A nanobody against a bacterial VapC toxin

Our starting design is a nanobody that sits across helices and loops of a bacterial VapC family toxin, part of a type II toxin-antitoxin system. All structures here are computed, and each outcome is a predicted change in binding, with nothing measured.

Target: MLDTHVWFWYLVGSDRLPPGLRDAIDDALGELWLSPISVWELCMLDERGRVRLEPDRRSWVEEALGRLPLEEASLNREVALVSSEVELAQRDPADRFLAATALVFGLTLLTVDERLTNAPGIPTRSS

Starting nanobody: QVQLVESGGGLVQPGRSLRLSCAASGYISSDSLMAWYRQAPGKQRELVASILGPRLKYYADSVKGRFTISRDNGKNTVYLQMNSLKPEDTAVYYCNVDRGRYWGQGTQVTVSS

Predicted starting complex, target first:
Amino acid sequence: MLDTHVWFWYLVGSDRLPPGLRDAIDDALGELWLSPISVWELCMLDERGRVRLEPDRRSWVEEALGRLPLEEASLNREVALVSSEVELAQRDPADRFLAATALVFGLTLLTVDERLTNAPGIPTRSS
Amino acid sequence: QVQLVESGGGLVQPGRSLRLSCAASGYISSDSLMAWYRQAPGKQRELVASILGPRLKYYADSVKGRFTISRDNGKNTVYLQMNSLKPEDTAVYYCNVDRGRYWGQGTQVTVSS
Repeated sequence: MLDTHVWFWYLVGSDRLPPGLRDAIDDALGELWLSPISVWELCMLDERGRVRLEPDRRSWVEEALGRLPLEEASLNREVALVSSEVELAQRDPADRFLAATALVFGLTLLTVDERLTNAPGIPTRSS
Repeated sequence: QVQLVESGGGLVQPGRSLRLSCAASGYISSDSLMAWYRQAPGKQRELVASILGPRLKYYADSVKGRFTISRDNGKNTVYLQMNSLKPEDTAVYYCNVDRGRYWGQGTQVTVSS
């Protein structure tokens, strides 16, 4: 499962993506997952002007999802319940939902966020 | 094997325009990611713009509205149209294909009065 930044960095070719994670994505094509929370986060970055998605954020996301096939890790009731139970040192609701999604779906979360990689019981890969 | 050759760099005054080109000598899939990076002296290399397929474009915040990326798959070429150039755009500009798999040698862009 890709976190939001790992997904975005891979798509745009950013050097911020560690080579080990890039290789992991390339090796796992057809077995990758994305939460709807990551799509929402990218839309918020565009709305706030921190990225520019052309021609518009919907068309950009739809084409991106067509070019990098990802299974949807749905935001369901079990994810919502588990998100209230995860032990994270932070208050970011998106990180709680991503962590909970990884647990519910039995997935490893590809992330460089130390708040997630240091969280007990959350399966993560950062390189 | 793919070789990338950048062209179109130079010395220009602020407010002027340049068009960078990067021609590939080899097979590049139409689904390959093509990108422009830049590196100013003493700074880390940064992604300026990228294009995946005909319309999936990304621009760094510092260049949005001023720079336009495009590609011609028939010529295996990616372009960067740079308008309203500023001194802070001074850097070596690198062409990149396949997320760091292939790099050009770079072309110098200098914006100075």

Numbering runs sequentially along each chain, without an antibody scheme. The binder's Leu33, Leu47 and Tyr58 gather around the target's Val12. CDR2 lies against the helical stretch from the target's Trp60 to Arg67, and CDR3 reaches its Tyr10 and Arg22. From the framework, Arg45 forms a salt bridge with the target's Asp15.

Each step mutates the binder in the template, our best design so far, and is compared with that template.

What happens if we change Leu56 to Val in CDR2, with Arg99 to Lys and Gly100 to Lys in CDR3?

Prediction: The variant underperforms in silico, and its placement is uncertain. Arg99 hydrogen-bonds to the backbone of the target's Tyr10, which the shorter lysine may struggle to reach. The template stays.

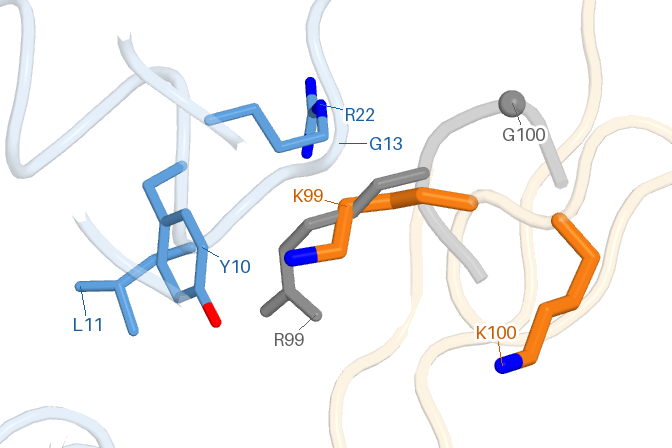
Arg99 to Lys and Gly100 to Lys near the target's Tyr10 and Arg22, with old side chains gray, new ones orange and target residues blue. The close-ups each come from a single predicted structure, whose polar contacts are dashed; the text goes by what most predictions agree on, which may be fewer bonds.

How about Asp31 to Asn in CDR1, Tyr58 to Phe in CDR2 and Arg99 to Phe?

Prediction: This underperforms by a wide margin, with no reliable model of the complex. Asparagine lacks the charge for Asp31's salt bridge with the target's Arg67, and phenylalanine cannot supply Arg99's side-chain hydrogen bonding. Either loss could matter.

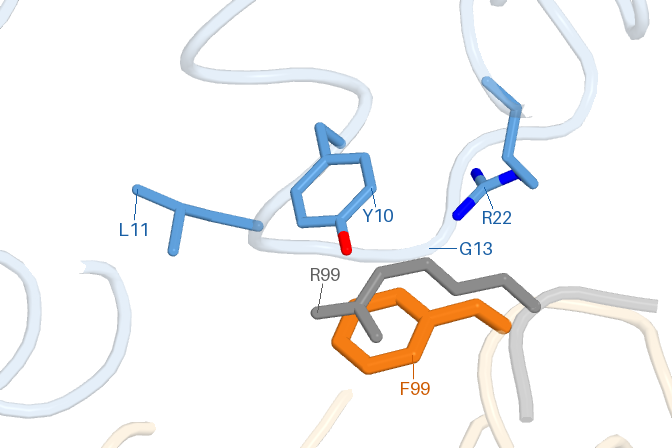
Arg99 to Phe beside the target's Tyr10, Leu11, Gly13 and Arg22.

Suppose we take Ser50 to Gly and Gly53 to Ala in CDR2, and Arg99 to Asn?

Prediction: It badly underperforms and finds no dependable position. Glycine removes the hydroxyl that Ser50 offers the backbone of the target's Val12, while asparagine is probably too short to stand in for Arg99.

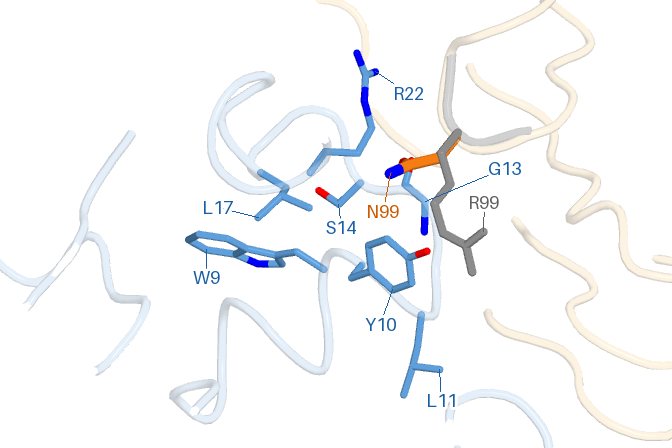
Arg99 to Asn, laid onto the earlier design's pose, near the target's Tyr10 and Arg22.

What of Leu33 to Thr and Met34 to Val in CDR1, with Leu56 to Pro?

Prediction: The trio greatly underperforms, without a trustworthy fit. Threonine offers the target's Val12 less hydrophobic surface, and proline may distort CDR2 where it rests on the target's Trp60. Met34 has no stable contact to lose.

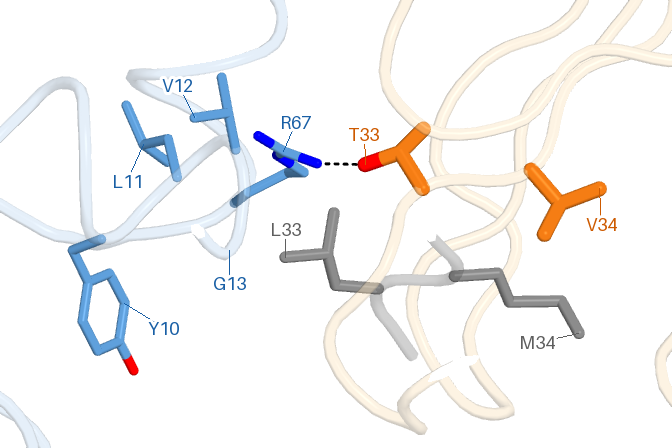
Leu33 to Thr and Met34 to Val, with the target's Val12, Gly13 and Arg67.

Where do Pro54 to Asp and Leu56 to Val, both in CDR2, take us?

Prediction: The pair outperforms the template in silico and replaces it. Val56 keeps leucine's packing against the target's Trp60, Glu63 and Ala64. Where proline only grazed the target, Asp54 hydrogen-bonds through its backbone to Glu63. Proline has no backbone NH to donate, so this bond may explain the gain, despite bringing like charges close.

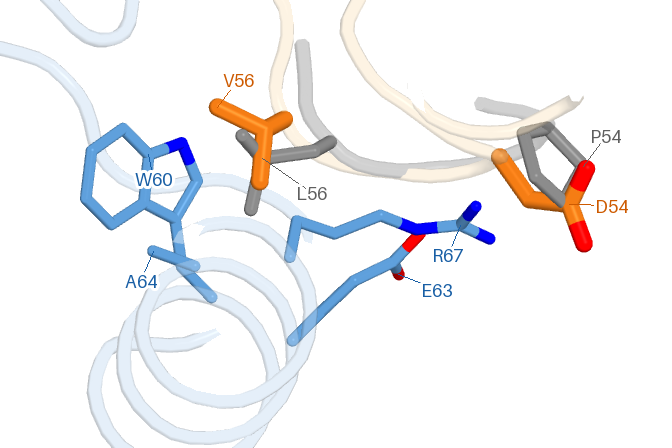
Leu56 to Val and Pro54 to Asp against the target's Trp60, Glu63, Ala64 and Arg67.

What follows from Leu52 to Asn, Asp54 to Asn and Tyr58 to Ser, all in CDR2?

Prediction: They underperform heavily, leaving the placement unresolved. Serine gives up the ring that covers the target's Phe8 and Val12, and Asn52 is less suited than leucine to lying along its Arg67. Any relief of repulsion at position 54 seems insufficient.

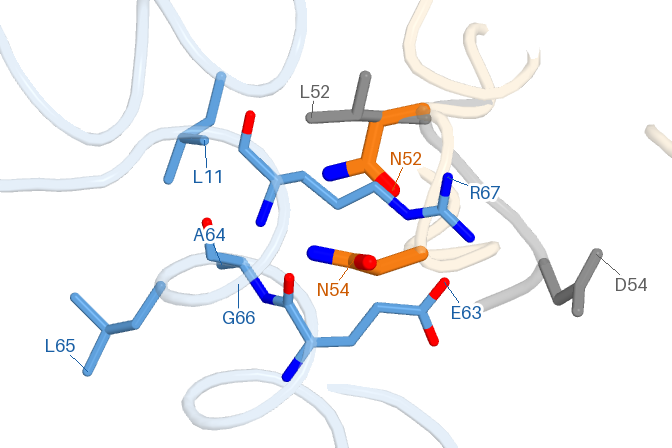
Leu52 to Asn and Asp54 to Asn, laid onto the earlier design's pose, near the target's Glu63 and Arg67.

And if we change Leu33 to Thr, Leu52 to Thr and Asp54 to Thr?

Prediction: The result underperforms severely, with no convincing docking. The leucines rest on the target's Val12 and Arg67 respectively, and short, polar threonines probably leave gaps at both.

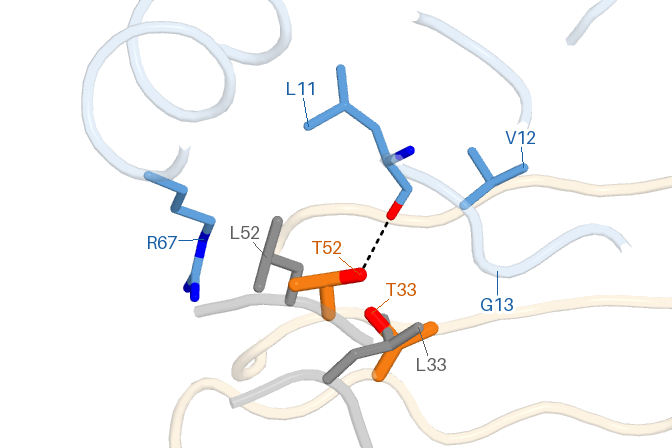
Leu33 to Thr and Leu52 to Thr near the target's Val12 and Arg67.

How do we fare with Leu33 to Phe and, in CDR2, Arg55 to Trp?

Prediction: This pair underperforms by far, and the model cannot settle it on the target. A rigid ring may crowd the target's Val12, while tryptophan removes a positive charge lying against its Glu63.

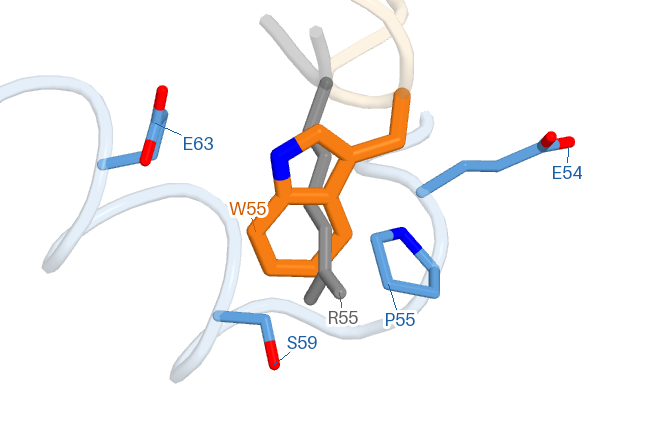
Arg55 to Trp beside the target's Glu54, Pro55, Ser59 and Glu63.

What comes of Ser30 to Leu in CDR1, with Gly53 to Asp and Val56 to Asn?

Prediction: This set outperforms the template and is carried forward. Positions 30 and 53 previously only brushed the target. Now Leu30's backbone hydrogen-bonds to the target's Arg67, and Asp53 forms a salt bridge with that arginine, though it lies near the like-charged Glu63. Asn56 gives up packing on the target's Ala64 but hydrogen-bonds to Trp60.

Nearby, the binder's Arg55 and Lys57 gain backbone hydrogen bonds to the target's Trp60 and Glu54 respectively, and Arg55 pairs with its Glu62. The loop seems to settle into a richer polar network, for which no single mutation can take credit.

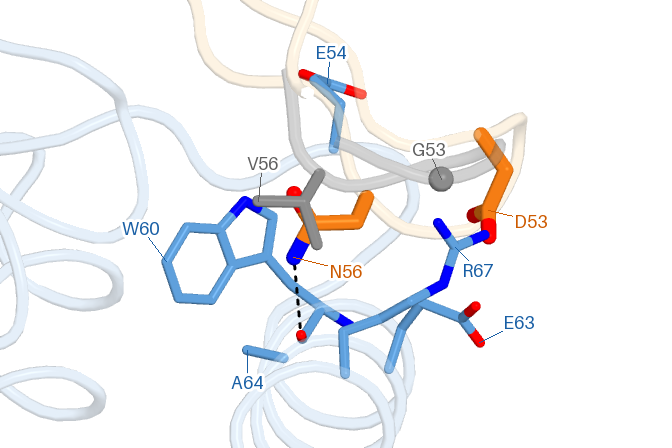
Val56 to Asn and Gly53 to Asp with the target's Trp60, Glu63 and Arg67.

What should we expect from Leu33 to Tyr and Tyr58 to Trp?

Prediction: They strongly underperform, and no credible arrangement emerges. Both positions touch the target's Val12, so enlarging them together may overfill that space.

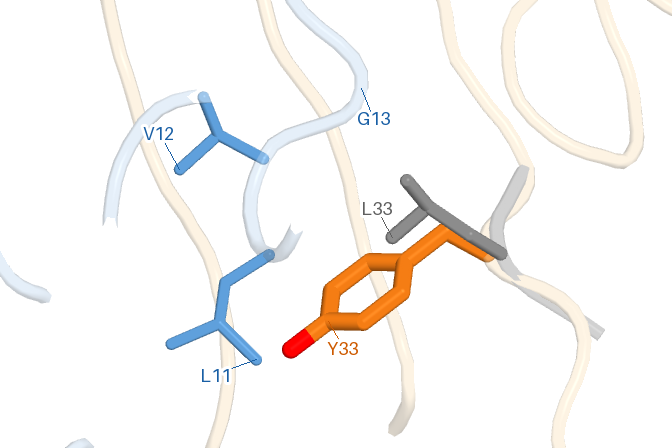
Leu33 to Tyr, laid onto the earlier design's pose, by the target's Leu11, Val12 and Gly13.

What about Asp53 to Gly, Asn56 to Leu and Tyr58 to Phe?

Prediction: This variant markedly underperforms. Gly53 loses the salt bridge to the target's Arg67, and Leu56 trades hydrogen bonds with Trp60 for packing that extends to Ala64. The binder's Leu30 and Arg55 lose backbone hydrogen bonds, and its Leu47 slips off the target's Val12. Phe58 still covers the target's Phe8 and Val12, so the contacts do not reveal what losing its hydroxyl costs.

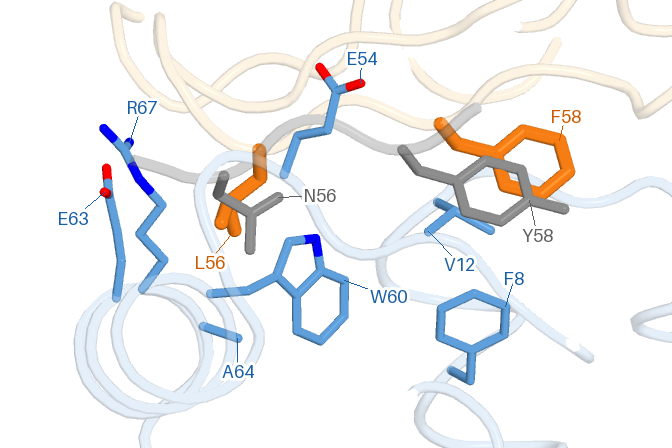
Asn56 to Leu and Tyr58 to Phe against the target's Phe8, Val12 and Trp60.

Suppose we try Leu30 to Ser, Asp31 to Thr and Asp53 to Phe?

Prediction: The design underperforms sharply and cannot be placed with confidence. Both aspartates form salt bridges with the target's Arg67, and their neutral replacements plausibly leave it short of partners.

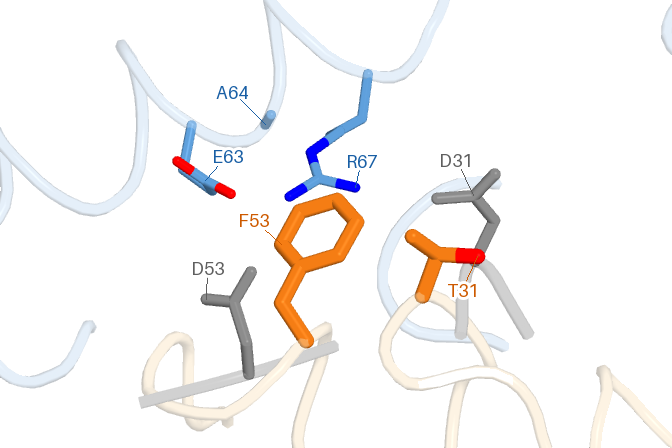
Asp53 to Phe and Asp31 to Thr near the target's Glu63, Ala64 and Arg67.

How does Asp53 to Gln with Asn56 to Trp turn out?

Prediction: It underperforms by a large margin. Gln53 only skims the target's Arg67, and Trp56 packs against its Trp60 and Glu63 without asparagine's hydrogen bonds. The binder's Leu30 and Arg55 lose bonds too. Its Tyr58, Tyr59 and Lys64 gain contacts along the target's loop from Gly49 to Arg52, apparently too little to compensate.

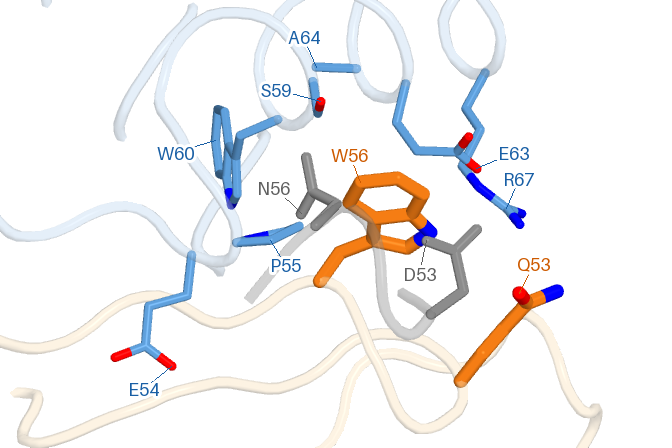
Asn56 to Trp and Asp53 to Gln with the target's Trp60, Glu63 and Arg67.

What if we combine Asp53 to Gly, Asn56 to Leu and Gly100 to Gln?

Prediction: The combination outperforms the template in silico and takes its place. Where Gly100 hardly met the target, Gln100 hydrogen-bonds to the backbone of its Gly13 and rests on Asp15. Leu56 again swaps hydrogen bonds for packing, and Leu30 and Arg55 again lose bonds. Asp53's salt bridge goes, but the binder's Asp54 now pairs with the target's Arg67.

The same mutations at 53 and 56 fared badly alongside Phe58. The difference therefore points to gaining Gln100, keeping Tyr58, or both.

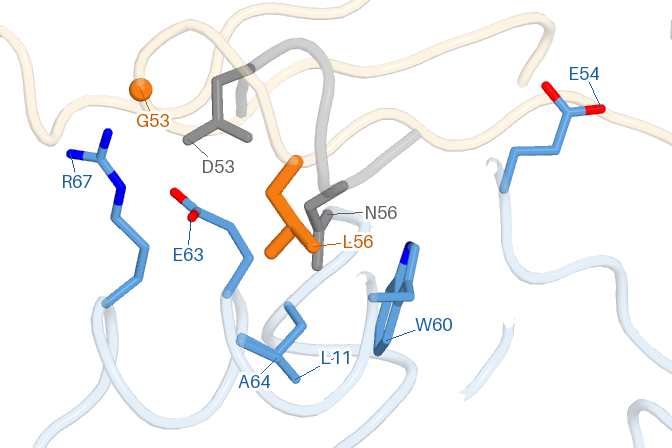
Asn56 to Leu and Asp53 to Gly against the target's Trp60, Glu63, Ala64 and Arg67.

What do Arg55 to Tyr and Tyr59 to Phe in CDR2 do, with Arg99 to Ser?

Prediction: Together they greatly underperform, giving no reliable complex. Tyrosine cannot keep Arg55's salt bridge to the target's Glu63, and serine is probably too small to span its Tyr10 and Arg22. Phe59 at least retains the ring that lay on the target's Glu54.

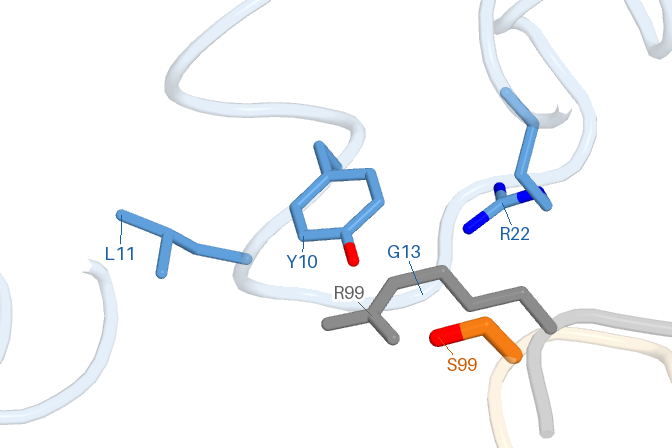
Arg99 to Ser near the target's Tyr10, Leu11, Gly13 and Arg22.

And Leu52 to Ile with Tyr58 to Arg?

Prediction: These underperform badly, with the position left in doubt. Arginine brings a charge to the target's hydrophobic Phe8 and Val12, a likelier problem than isoleucine's altered branching beside its Arg67.

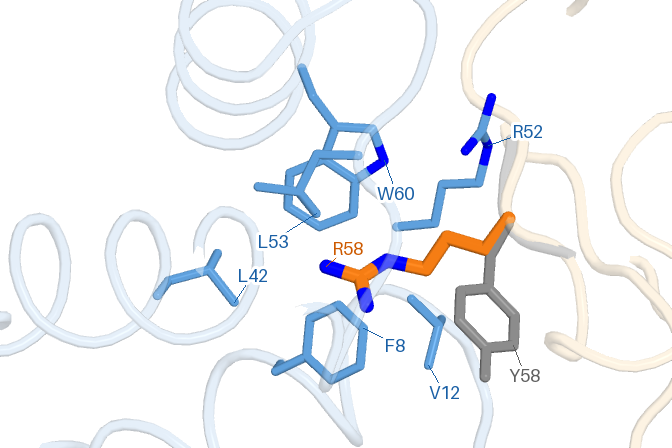
Tyr58 to Arg, laid onto the earlier design's pose, near the target's Phe8, Val12 and Arg52.

How about Arg55 to Asn, Tyr58 to Leu and Gln100 to Lys?

Prediction: The variant heavily underperforms and has no dependable fit. Asparagine forfeits the charge pairing with the target's Glu63, leucine lacks a flat face for its Phe8, and lysine may not reproduce glutamine's bond to Gly13.

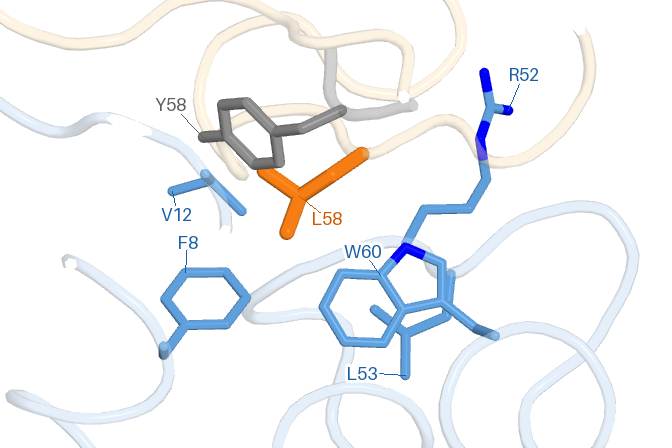
Tyr58 to Leu beside the target's Phe8, Val12 and Trp60.

What happens with Leu33 to Glu, Leu56 to Tyr and Tyr58 to Asn?

Prediction: This set underperforms severely, and its docking is uncertain. Glutamate and asparagine put polar groups where hydrophobic surfaces enclosed the target's Val12, while Tyr56 may crowd its Trp60 and Ala64.

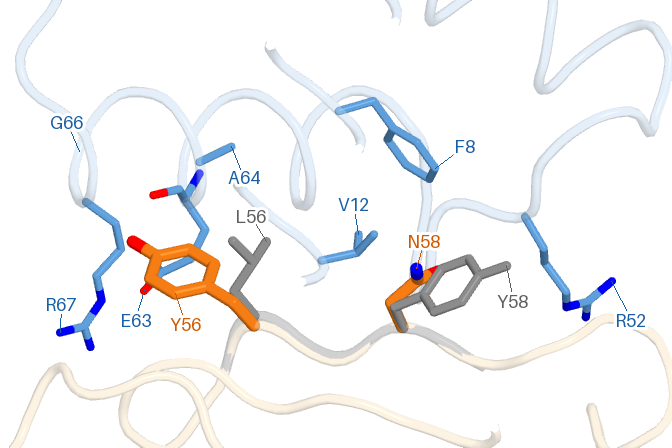
Leu56 to Tyr and Tyr58 to Asn, laid onto the earlier design's pose, near the target's Phe8, Val12 and Ala64.

What do we get from Ser50 to Tyr, Leu52 to Tyr and, in CDR3, Arg101 to Lys?

Prediction: They underperform by far, without a trustworthy placement. Tyrosine probably cannot fit where little Ser50 meets the target's Val12 backbone, and Tyr52 adds bulk by its Arg67. Lysine keeps its charge but may not bridge the target's Asp23 and Asp26 as Arg101 does.

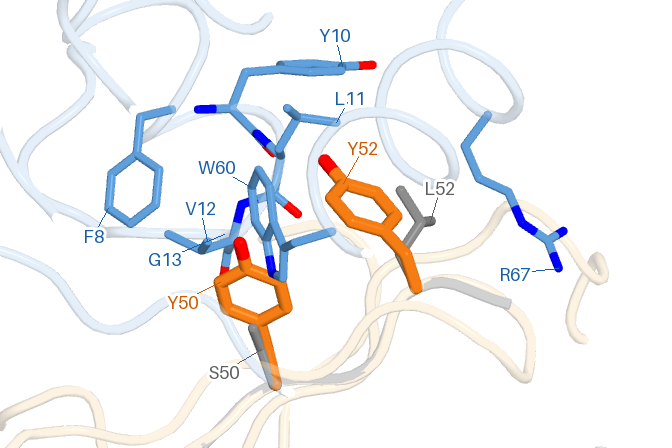
Leu52 to Tyr and Ser50 to Tyr, laid onto the earlier design's pose, near the target's Val12 and Arg67.

The best design overall is thus the template that introduced Gln100. It far outperforms the start in silico, with a confidently modelled interface, and differs by Ser30 to Leu, Pro54 to Asp and Gly100 to Gln. Leu30 no longer makes a steady contact, so its contribution is unclear.

Final nanobody: QVQLVESGGGLVQPGRSLRLSCAASGYISLDSLMAWYRQAPGKQRELVASILGDRLKYYADSVKGRFTISRDNGKNTVYLQMNSLKPEDTAVYYCNVDRQRYWGQGTQVTVSS

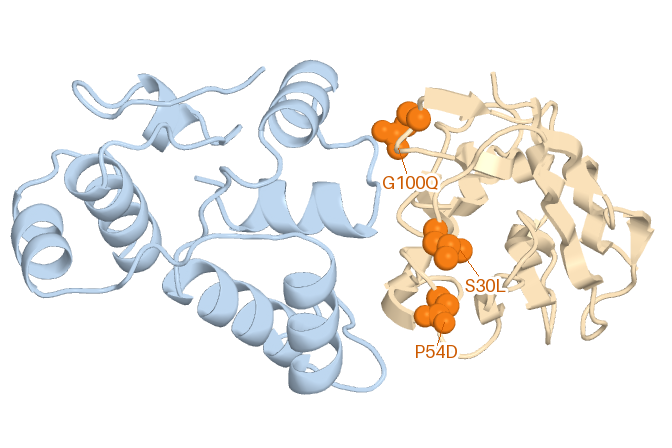
The whole final complex, with the target pale blue, the binder pale orange and side chains that differ from the start as orange spheres.

So what does this target want? Mutations always came in groups, so the lesson at each position is an inference. The predictions favor a snug hydrophobic surround for the target's Val12 and Phe8, built from the binder's Leu33, Leu47 and Tyr58, with a small Ser50 bonding to the backbone. They favor Leu52 along the target's Arg67 and a modest side chain at binder position 56, where leucine, valine and asparagine each appear in an improved design.

Around this core, they favor matched charges: the binder's Asp31 and Asp54 for the target's Arg67, Arg55 for Glu63, Arg45 for Asp15, and Arg101 for Asp23 and Asp26. In CDR3, long hydrogen-bond donors suit the target's exposed backbone, with Arg99 reaching Tyr10 and Gln100 reaching Gly13.

The predictions argue against rings or polar groups at binder position 33, bulky rings at 50 or 56, and stripping the acids that face the target's Arg67. Every variant that replaces Leu33, Leu52, Tyr58 or Arg99 underperforms in silico, so those are the side chains to keep.